# Nanobody replacements against a bacterial low molecular weight phosphatase family protein

Target, a bacterial low molecular weight phosphatase family protein: MHSSNSGGPSRRPPACRKPNQGAAMKSILFLCTGNYYRSRFAEYVYNDIALQRGIAARAISRGLALERGESNHGPMCPVALKRLQDLGIKVDGRVRDPRQVIETDFAGADKVIALDEHEHRPLIRERFPHWESRVSYWNIPDRNPDEHSDPLADIVKNIEVLFRL

Starting nanobody (VHH), numbered sequentially along the chain: QVQLQESGGGLVQAGGSLRLSCAASGTFGKLLFSGWYRQAPGKERELVAGITDSGKTNYADSVKGRFTISRDNAKNTVYLQMNSLKPEDTAVYYCAVIVLDEDDEEAVFQYWGQGTQVTVSS

Co-folded model of the target and the binder:
């Protein structure tokens, strides 16, 4: 059913009426292009901090255009995995493959964060135009060896700001 | 469904000790976090101590060095050893857990106990 949709992607019914009576967790969706590097790293960092602090929030991540990552090898960027290990963040079991974002991921999230406005806003405008104005955009471009950039450090910093606010 | 059974609260004199227990039972995939929160009259509920499935711990500054959180994974039970108790520790203490859904690796739920009173007298 459909009707007028005055709520944003961050508005969904609480889970307090589920059969198992668990309380609803705030849902955060991190987006990058391939769900291989930046958004995957953000997901792990966010969840590690939320769990350590006992905060009722959980992140997932997705990619806006997985087809642009055809040359990526393995399920997740080894640089991101190494950094998680260096940060003491446990990566248990099998690391999943990248997942393409779908409409229900947007609708189910209380907050949606795209990691780089320059790169990601046009993709969202093209593929999910009704969500474009409801997404929060960061400014963390992909790694560029020529610029001495460290996107993973920038992601940690921005996530720490989320928990202080 | 997850159910939490809390025990170990009560009345104790300042300087004394108490040990709180919280046993989790029911159906869930993985116990990601177990923690103790407290709420004194007129104050907001605060995290006192927590422990993650990886063993990382977190303590409120006001209890560091006096309280110790531990767990027994075989019994799905978390404990809070409370030493050198002070009157300002008086509160209702709540156990809370965050669990992974049995089937969906991205679904998590938080459950709360009913609370147990701790009263520390001068």
């Amino acid at each position: 059913m459909h009707s007028s949709n005055s709520g944003g992607p961050s508005r969904r019914p609480p889970a307090c009426r589920k059969p198992n009576q668990g309380a609803a967790m705030k849902s955060i969706l991190f987006l990058c292009t391939g769900n291989y590097y930046r958004s995957r790293f953000a997901e792990y960092v966010y969840n590690d901090i939320a769990l350590q602090r006992g905060i009722a929030a959980r992140a997932i991540s997705r990619g806006l255009a997985l087809e642009r990552g055809e040359s990526n090898h393995g399920p997740m960027c080894p640089v991101a995995l190494k950094r998680l290990q260096d940060l003491g963040i446990k990566v248990d079991g099998r690391v999943r493959d990248p997942r393409q974002v779908i409409e229900t991921d947007f609708a189910g999230a209380d907050k949606v964060i795209a990691l780089d406005e320059h790169e990601h806003r046009p993709l969202i405008r093209e593929r999910f135009p009704h969500w474009e104005s409801r997404v929060s955009y960061w400014n963390i471009p992909d790694r560029n060896p020529d610029e001495h950039s460290d996107p993973l450090a920038d992601i940690v910093k921005n996530i720490e700001v989320l928990f202080r606010l | 469904q997850v159910q939490l059974q809390e025990s170990g609260g009560g009345l104790v004199q300042a300087g004394g000790s108490l040990r709180l227990s919280c046993a989790a039972s029911g159906t869930f995939g993985k116990l990601l976090f177990s923690g103790w929160y407290r709420q004194a009259p007129g104050k907001e509920r605060e995290l006192v101590a927590g422990i993650t499935d990886s063993g990382k711990t977190n303590y409120a500054d006001s209890v560091k060095g006096r309280f110790t959180i531990s767990r027994d994974n075989a019994k799905n039970t978390v404990y809070l050893q409370m030493n050198s108790l002070k009157p300002e520790d008086t509160a209702v203490y709540y156990c809370a857990v965050i669990v992974l859904d049995e089937d969906d690796e991205e679904a998590v739920f938080q459950y709360w106990g009913q609370g147990t009173q701790v009263t520390v007298s001068s």

All structures and effects described here come from computer prediction, and none has been measured.

## E106S and Y111H

The first candidate makes E106S and Y111H in CDR3 and is predicted to bind more weakly than the starting nanobody, which remains the template. The binder's Glu106 forms salt bridges with target Arg62 and Arg99, despite lying near target Glu43. Serine keeps the packing on target Ile60 but has no charge to offer the arginines. That loss probably outweighs the hydrogen bond His111 gains to the target's Gly22 backbone, even with binder Glu105 taking over the pairing with Arg99.

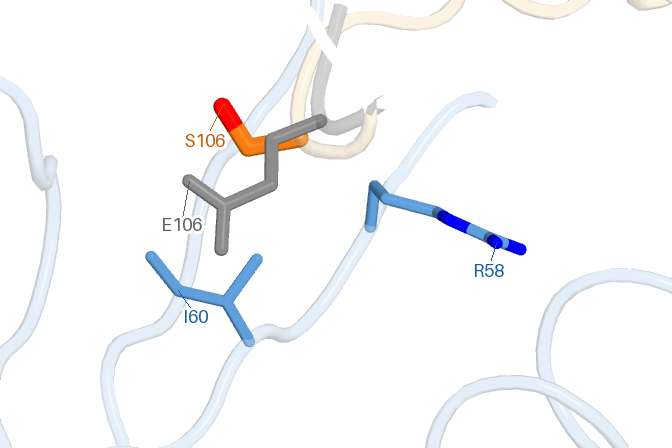
E106S near target Arg58 and Ile60, with the old binder laid onto the new pose, the old side chain gray, the new one orange and target residues blue. The close-ups each come from a single predicted structure, whose polar contacts are dashed; a bond that most other predictions lack is treated as absent in the text.

## L32F, K56R and Q110Y

With L32F in CDR1, K56R in CDR2 and Q110Y in CDR3, predicted affinity falls sharply. In the template, Leu32 rests on target Leu51, Lys56 pairs with target Asp48, and Gln110 makes a backbone hydrogen bond to target Ala23. The aromatic rings may be too bulky, but the candidate has no reliable placement in which to check this. All three are dropped.

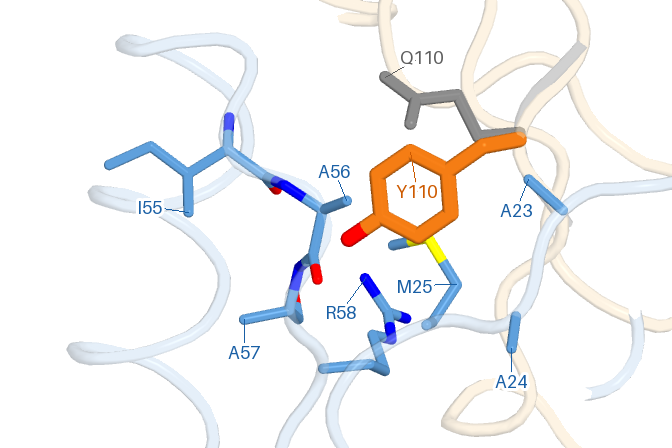
Q110Y near target Ala23 to Met25 and Ile55 to Arg58, with the candidate laid onto the template's pose.

## F33L, D53K and Y111G

Combining F33L, D53K and Y111G is expected to reduce affinity greatly. Locally, the first two look reasonable: Leu33 keeps the phenylalanine's contacts with target Leu51 and Gly54, and Lys53 turns a like-charge approach to target Asp92 into a salt bridge. Glycine gives up Tyr111's packing on target Gln21 and Gly22. The nanobody also docks differently, so the new salt bridge is not simply an addition to the old interface. The template stays.

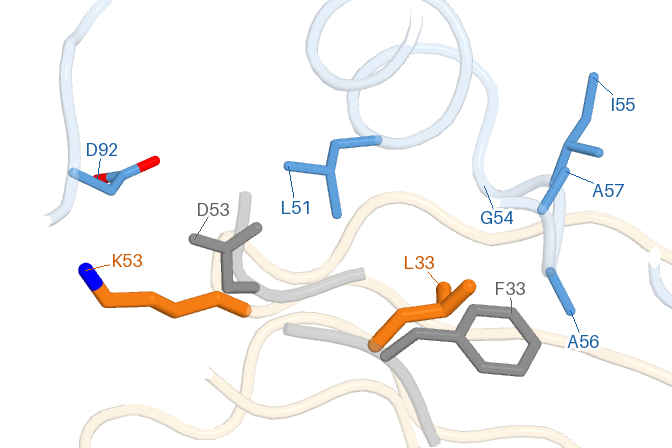
F33L and D53K near target Leu51, Gly54, Ala56 and Asp92, with the old binder laid onto the new pose.

## F33M and Y111V

The candidate carrying F33M and Y111V is predicted to bind more tightly. Met33 covers target Leu51 and Gly54 as phenylalanine did, and its flexible, nonpolar chain may fit this helix end more easily than a rigid ring. Val111 only grazes target Gln21, but binder Phe109 now packs there, and binder Gln110 settles against target Ala56. Neither replacement can be credited alone, and both enter the template.

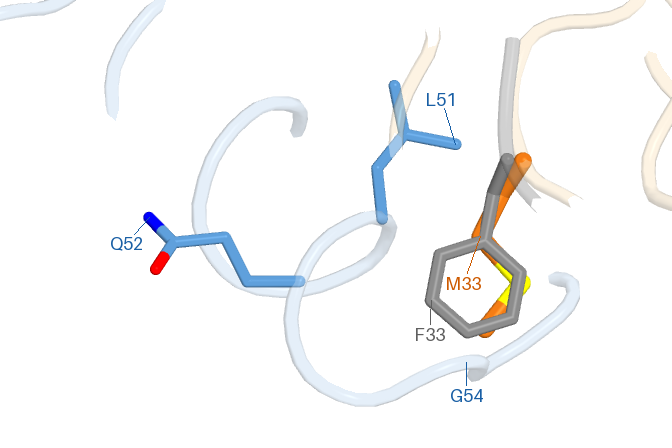
F33M beside target Leu51, Gln52 and Gly54.

## L32D and L100I

Predicted affinity falls steeply with L32D and L100I, and no dependable pose emerges. The template's Leu100, in CDR3, has only a marginal contact with target Arg58, and isoleucine is a conservative change. The likelier cause is Asp32, which would put a carboxylate against the hydrophobic side chain of target Leu51. Neither is kept.

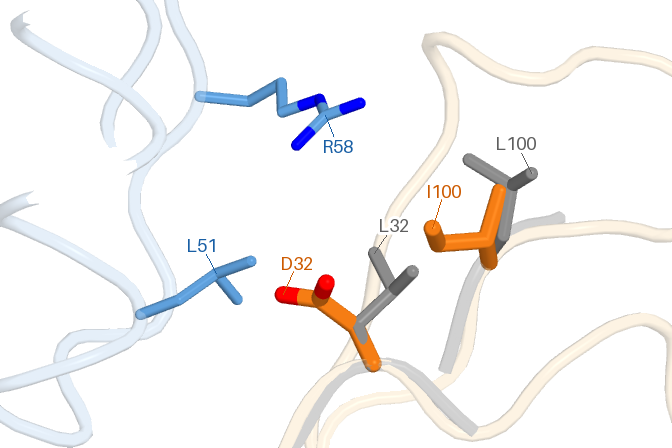
L32D and L100I near target Leu51 and Arg58, with the candidate laid onto the template's pose.

## D53E, E106D and F109V

Together, D53E, E106D and F109V are expected to reduce affinity. Glu53 leaves a negative charge beside target Asp92, and Val109 largely loses the ring's packing on target Gln21. Asp106, a methylene shorter than glutamate, still pairs with target Arg62 but no longer with Arg99, although it also escapes the approach to Glu43. This suggests that reach matters here as well as charge. The template is unchanged.

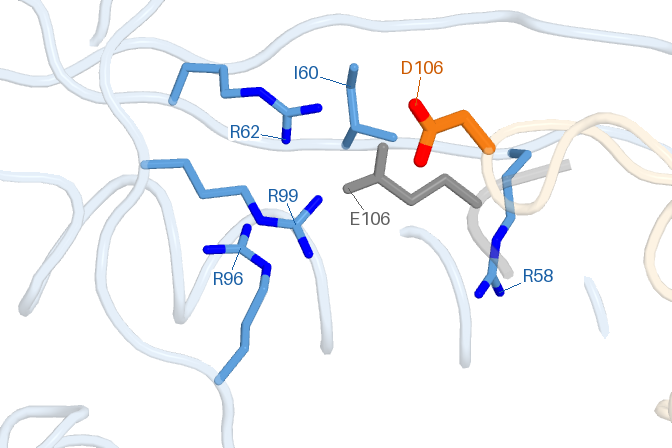
E106D among target Arg58, Ile60, Arg62, Arg96 and Arg99.

## K56R and A107I

Pairing K56R with A107I in CDR3 gives a candidate predicted to bind more weakly. Arg56 reproduces the lysine's interactions with the target: the salt bridge to Asp48, packing on Gln52 and a hydrogen bond to the Gly88 backbone. Ile107 loses alanine's light touch on target Met25, the pose shifts, and binder Phe109 leaves target Gln21. The disturbance therefore seems to lie in CDR3. The pair is set aside.

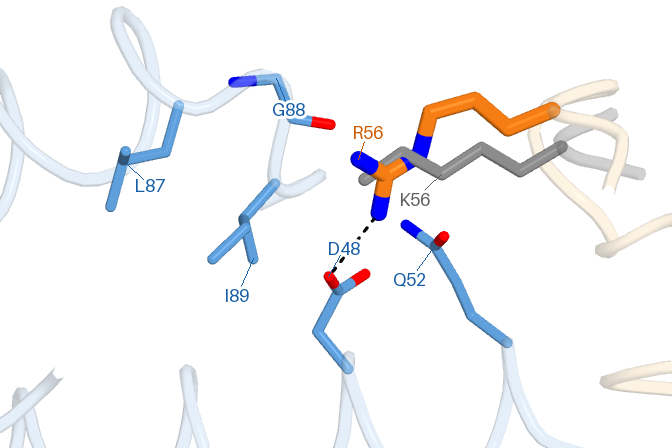
K56R beside target Asp48, Gln52 and Gly88.

## M33R and F109Y

M33R with F109Y is expected to reduce affinity severely. Arg33 still lies on target Leu51 and Gly54 and adds a hydrogen bond to the Leu51 backbone, while Tyr109 moves from target Gln21 to Gly22, Ala23 and Ala24. But the nanobody shifts, breaking the salt bridge from its Lys30 to target Asp92. Its framework also lets go, with Tyr37 leaving the target's Gly54 backbone and Leu47 leaving target Arg53. A long, charged residue on this nonpolar patch plausibly drives the shift. The template stands.

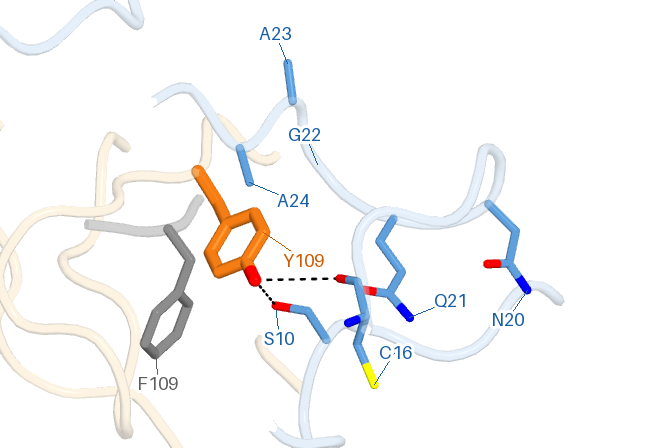
F109Y beside target Asn20 to Ala24.

## F109P and V111H

When F109P and V111H are made together, predicted affinity falls a long way. Pro109 contacts target Arg58, where phenylalanine met Gln21, and His111 packs on target Ala24 and hydrogen-bonds to the Gly22 backbone. These contacts belong to a different docking arrangement. Proline restricts the backbone and may reshape CDR3, though its effect is not isolated. Both are discarded.

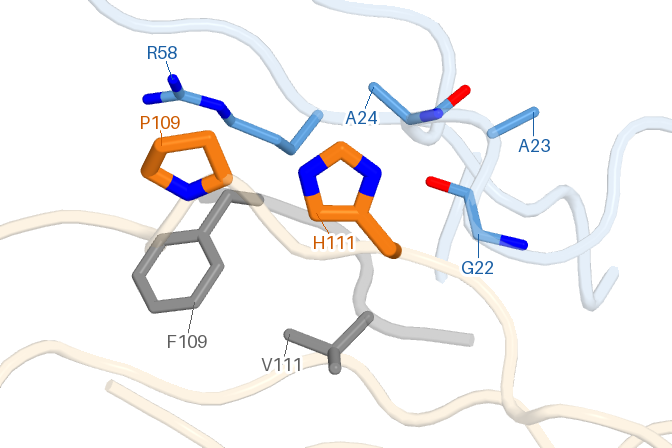
V111H and F109P near target Gly22 to Ala24 and Arg58, with the old binder laid onto the new pose.

## L32Q, K56R and F109L

The candidate with L32Q, K56R and F109L is predicted to bind more weakly than the template, which is retained. Arg56 again preserves the lysine's contacts, and Leu109 trades target Gln21 for Ala23 and Ala24. Gln32 still lies against target Leu51, but a polar amide is probably a poorer partner for it than leucine. Nearby, binder Thr52 loses its packing on target Gln52.

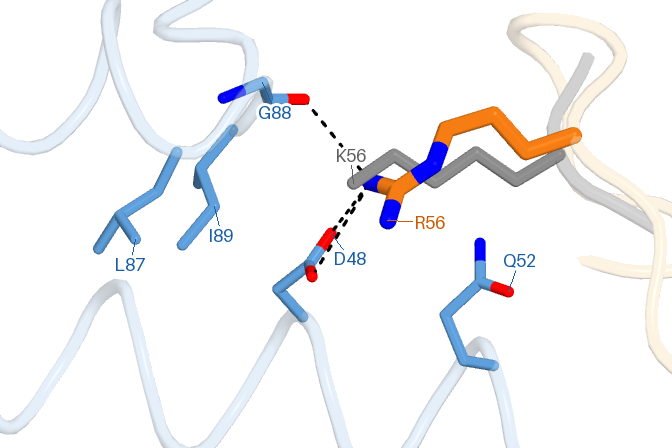
K56R with target Asp48, Gln52 and Leu87 to Ile89.

## K56R, V108I and F109Y

Predicted affinity rises with K56R, V108I and F109Y, and all three join the template. Val108 packs on target Met25 and Arg58; isoleucine's extra carbon extends this to Ala56 and Ala57, where a target loop runs into a strand. Arg56 holds target Asp48 and the Gly88 backbone but no longer packs on Gln52, and Tyr109 has no persistent target contact. Since K56R and F109Y also occur in candidates predicted to be weaker, the broader packing of Ile108 is the most plausible source of the gain, though it is not tested alone.

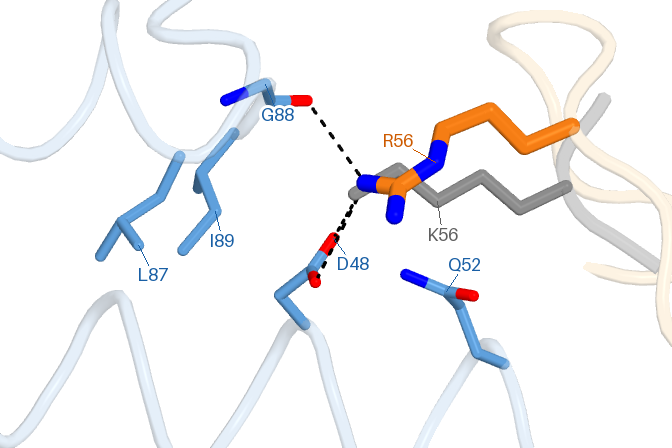
K56R facing target Asp48, Gln52 and Gly88.

## L32M, D53F and I98H

L32M, D53F and I98H yield a candidate predicted to bind much more weakly. Met32 stays on target Leu51, and His98 in CDR3 meets Leu51 and Gly54 as isoleucine did. Phe53 removes the like charge near target Asp92 but finds no lasting partner. The pose shifts, and binder Ile108 comes off target Ala56. A polar ring at 98 may fit the patch poorly, but the contacts do not fully explain so large a drop. None is carried forward.

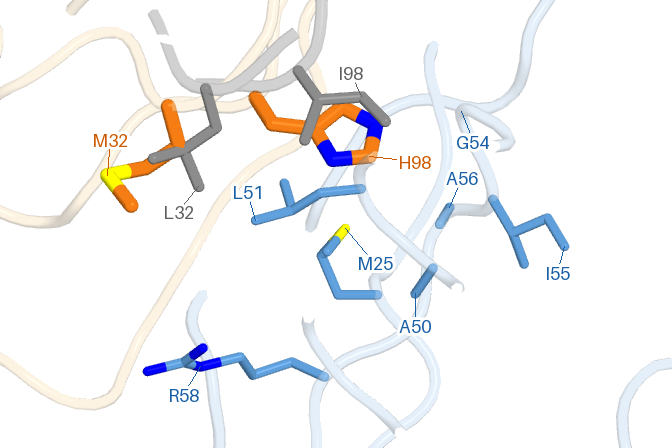
I98H and L32M near target Leu51, Gly54 and Ala56.

## S54R, R56Y and N58E

Changing CDR2 through S54R, R56Y and N58E is expected to reduce affinity drastically, and the candidate's position on the target is uncertain. The template's contacts suggest why. Tyrosine cannot replace Arg56's salt bridge to target Asp48. Glutamate lacks the amide with which Asn58 can donate a hydrogen bond to the target's Gln52 backbone. Arginine at 54 would bring a positive charge toward target Lys90, which serine only brushes. The template is kept.

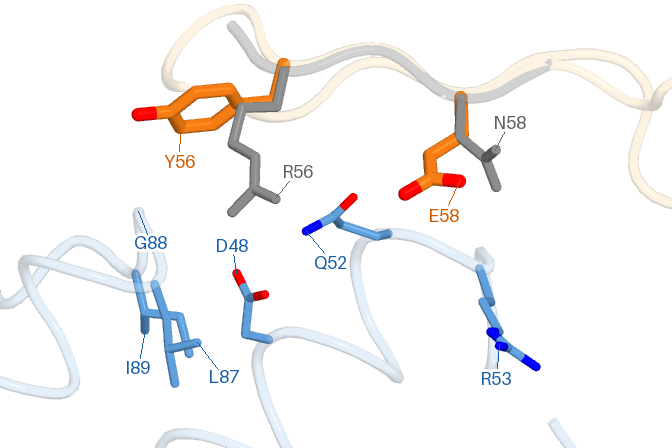
R56Y and N58E near target Asp48, Gln52, Arg53 and Gly88, with the candidate laid onto the template's pose.

## S54L, N58S and I108F

With S54L, N58S and I108F, the nanobody is predicted to bind far more weakly. The CDR2 changes look tolerable, as Leu54 packs on target Lys90 and Ser58 keeps the hydrogen bond to the target's Gln52 backbone. Phe108 retains target Met25 and Arg58 but loses Ala56 and Ala57. The pose shifts, and binder Ile98 leaves target Gly54. The ring may be too large for the space that valine and isoleucine occupy, and the template again stands.

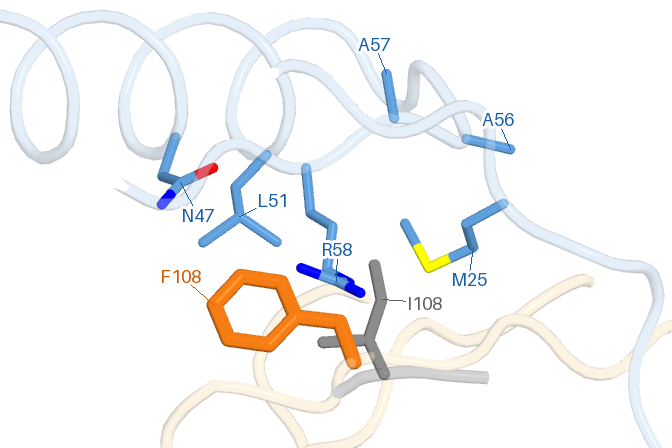
I108F against target Met25 and Ala56 to Arg58.

## R56Y, L100E and A107D

Predicted affinity falls heavily for R56Y, L100E and A107D, with no trustworthy complex to inspect. The template's Leu100 and Ala107 make little or no contact with the target, so the new acids could act through the shape or charge of CDR3. The clearer suspect is Tyr56, which again removes the positive partner of target Asp48. The set is not adopted.

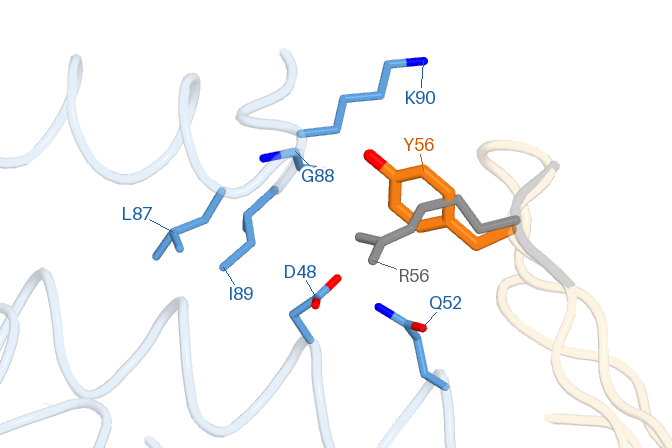
R56Y near target Asp48, Gln52 and Gly88, with the candidate laid onto the template's pose.

## T52S, N58L and I98N

A candidate bearing T52S, N58L and I98N is expected to have greatly reduced affinity, and its docking is unresolved. Serine lacks the methyl group of Thr52, which packs on target Leu51 and Gln52. Leucine's side chain cannot hydrogen-bond to the target's Gln52 backbone, and Asn98 would put a polar group where isoleucine covers target Leu51 and Gly54. Any of these could contribute, and none is retained.

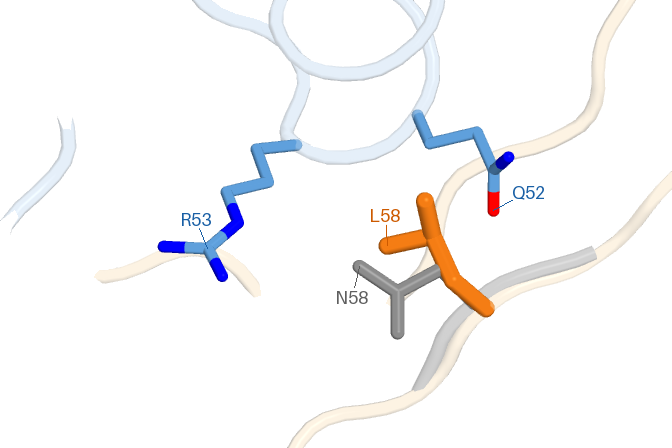
N58L near target Gln52 and Arg53, with the candidate laid onto the template's pose.

## R56H and I98Y

R56H and I98Y are together predicted to make the nanobody bind much more weakly, leaving the template in place. The pose is unreliable, so only the old contacts can guide us. Histidine is shorter than arginine and mostly uncharged, making it a poor partner for target Asp48, while tyrosine at 98 may crowd target Leu51 and Gly54.

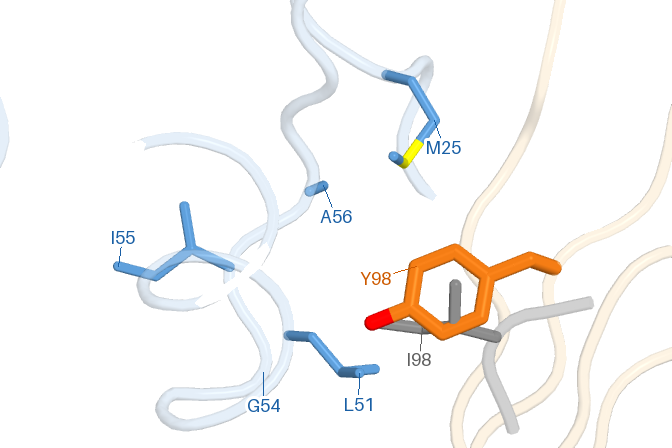
I98Y near target Met25, Leu51 and Gly54 to Ala56.

## K30R and I98R

With K30R in CDR1 and I98R, predicted affinity falls markedly and no convincing pose is found. Arginine at 30 could in principle preserve the lysine's salt bridge to target Asp92. At 98 it would push a long, charged chain into the nonpolar packing around target Leu51, which seems the likelier problem. Neither enters the template.

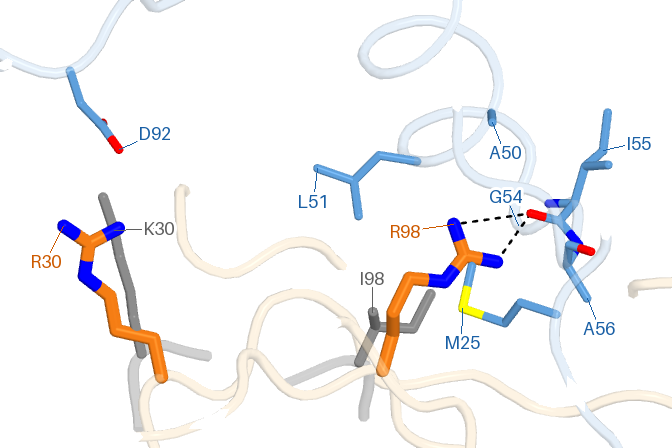
I98R and K30R near target Leu51, Gly54 and Asp92.

## What this target wants from a binder

The best design carries F33M, K56R, V108I, F109Y and Y111V. Its interface is confidently modelled, and it is predicted to bind more tightly than the starting nanobody.

Its sequence: QVQLQESGGGLVQAGGSLRLSCAASGTFGKLLMSGWYRQAPGKERELVAGITDSGRTNYADSVKGRFTISRDNAKNTVYLQMNSLKPEDTAVYYCAVIVLDEDDEEAIYQVWGQGTQVTVSS

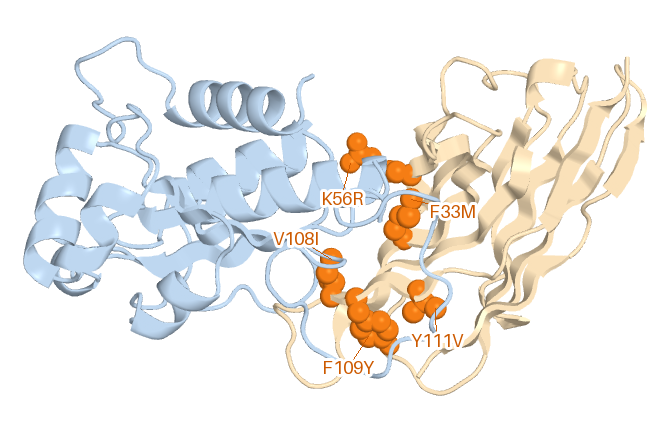
The whole final complex, with the target pale blue, the binder pale orange and side chains that differ from the start as orange spheres.

The predictions favor nonpolar cover for target Leu51 and Gly54, supplied by the binder's Leu32, Met33 and Ile98, with Thr52 alongside. Framework Tyr37 and Leu47 hold the same helix end, and Asn58 hydrogen-bonds to the target's Gln52 backbone. At binder position 108, a branched aliphatic residue suits target Met25 and Ala56 to Arg58, with isoleucine packing most broadly.

Around this center, the predictions favor complementary charges with enough reach: lysine or arginine at 56 for target Asp48, Lys30 for target Asp92, and Glu106 for target Arg62 and Arg99. Binder positions 109 and 111 do not appear to need firm target contacts.

The changes to avoid, judging from candidates that all combine several replacements, are polar or charged residues at 32, 33 or 98, rings at 98 or 108, loss of the positive charge at 56, and a shorter or neutral residue at 106. In these models, a new salt bridge or hydrogen bond does not make up for moving the nanobody out of its pose.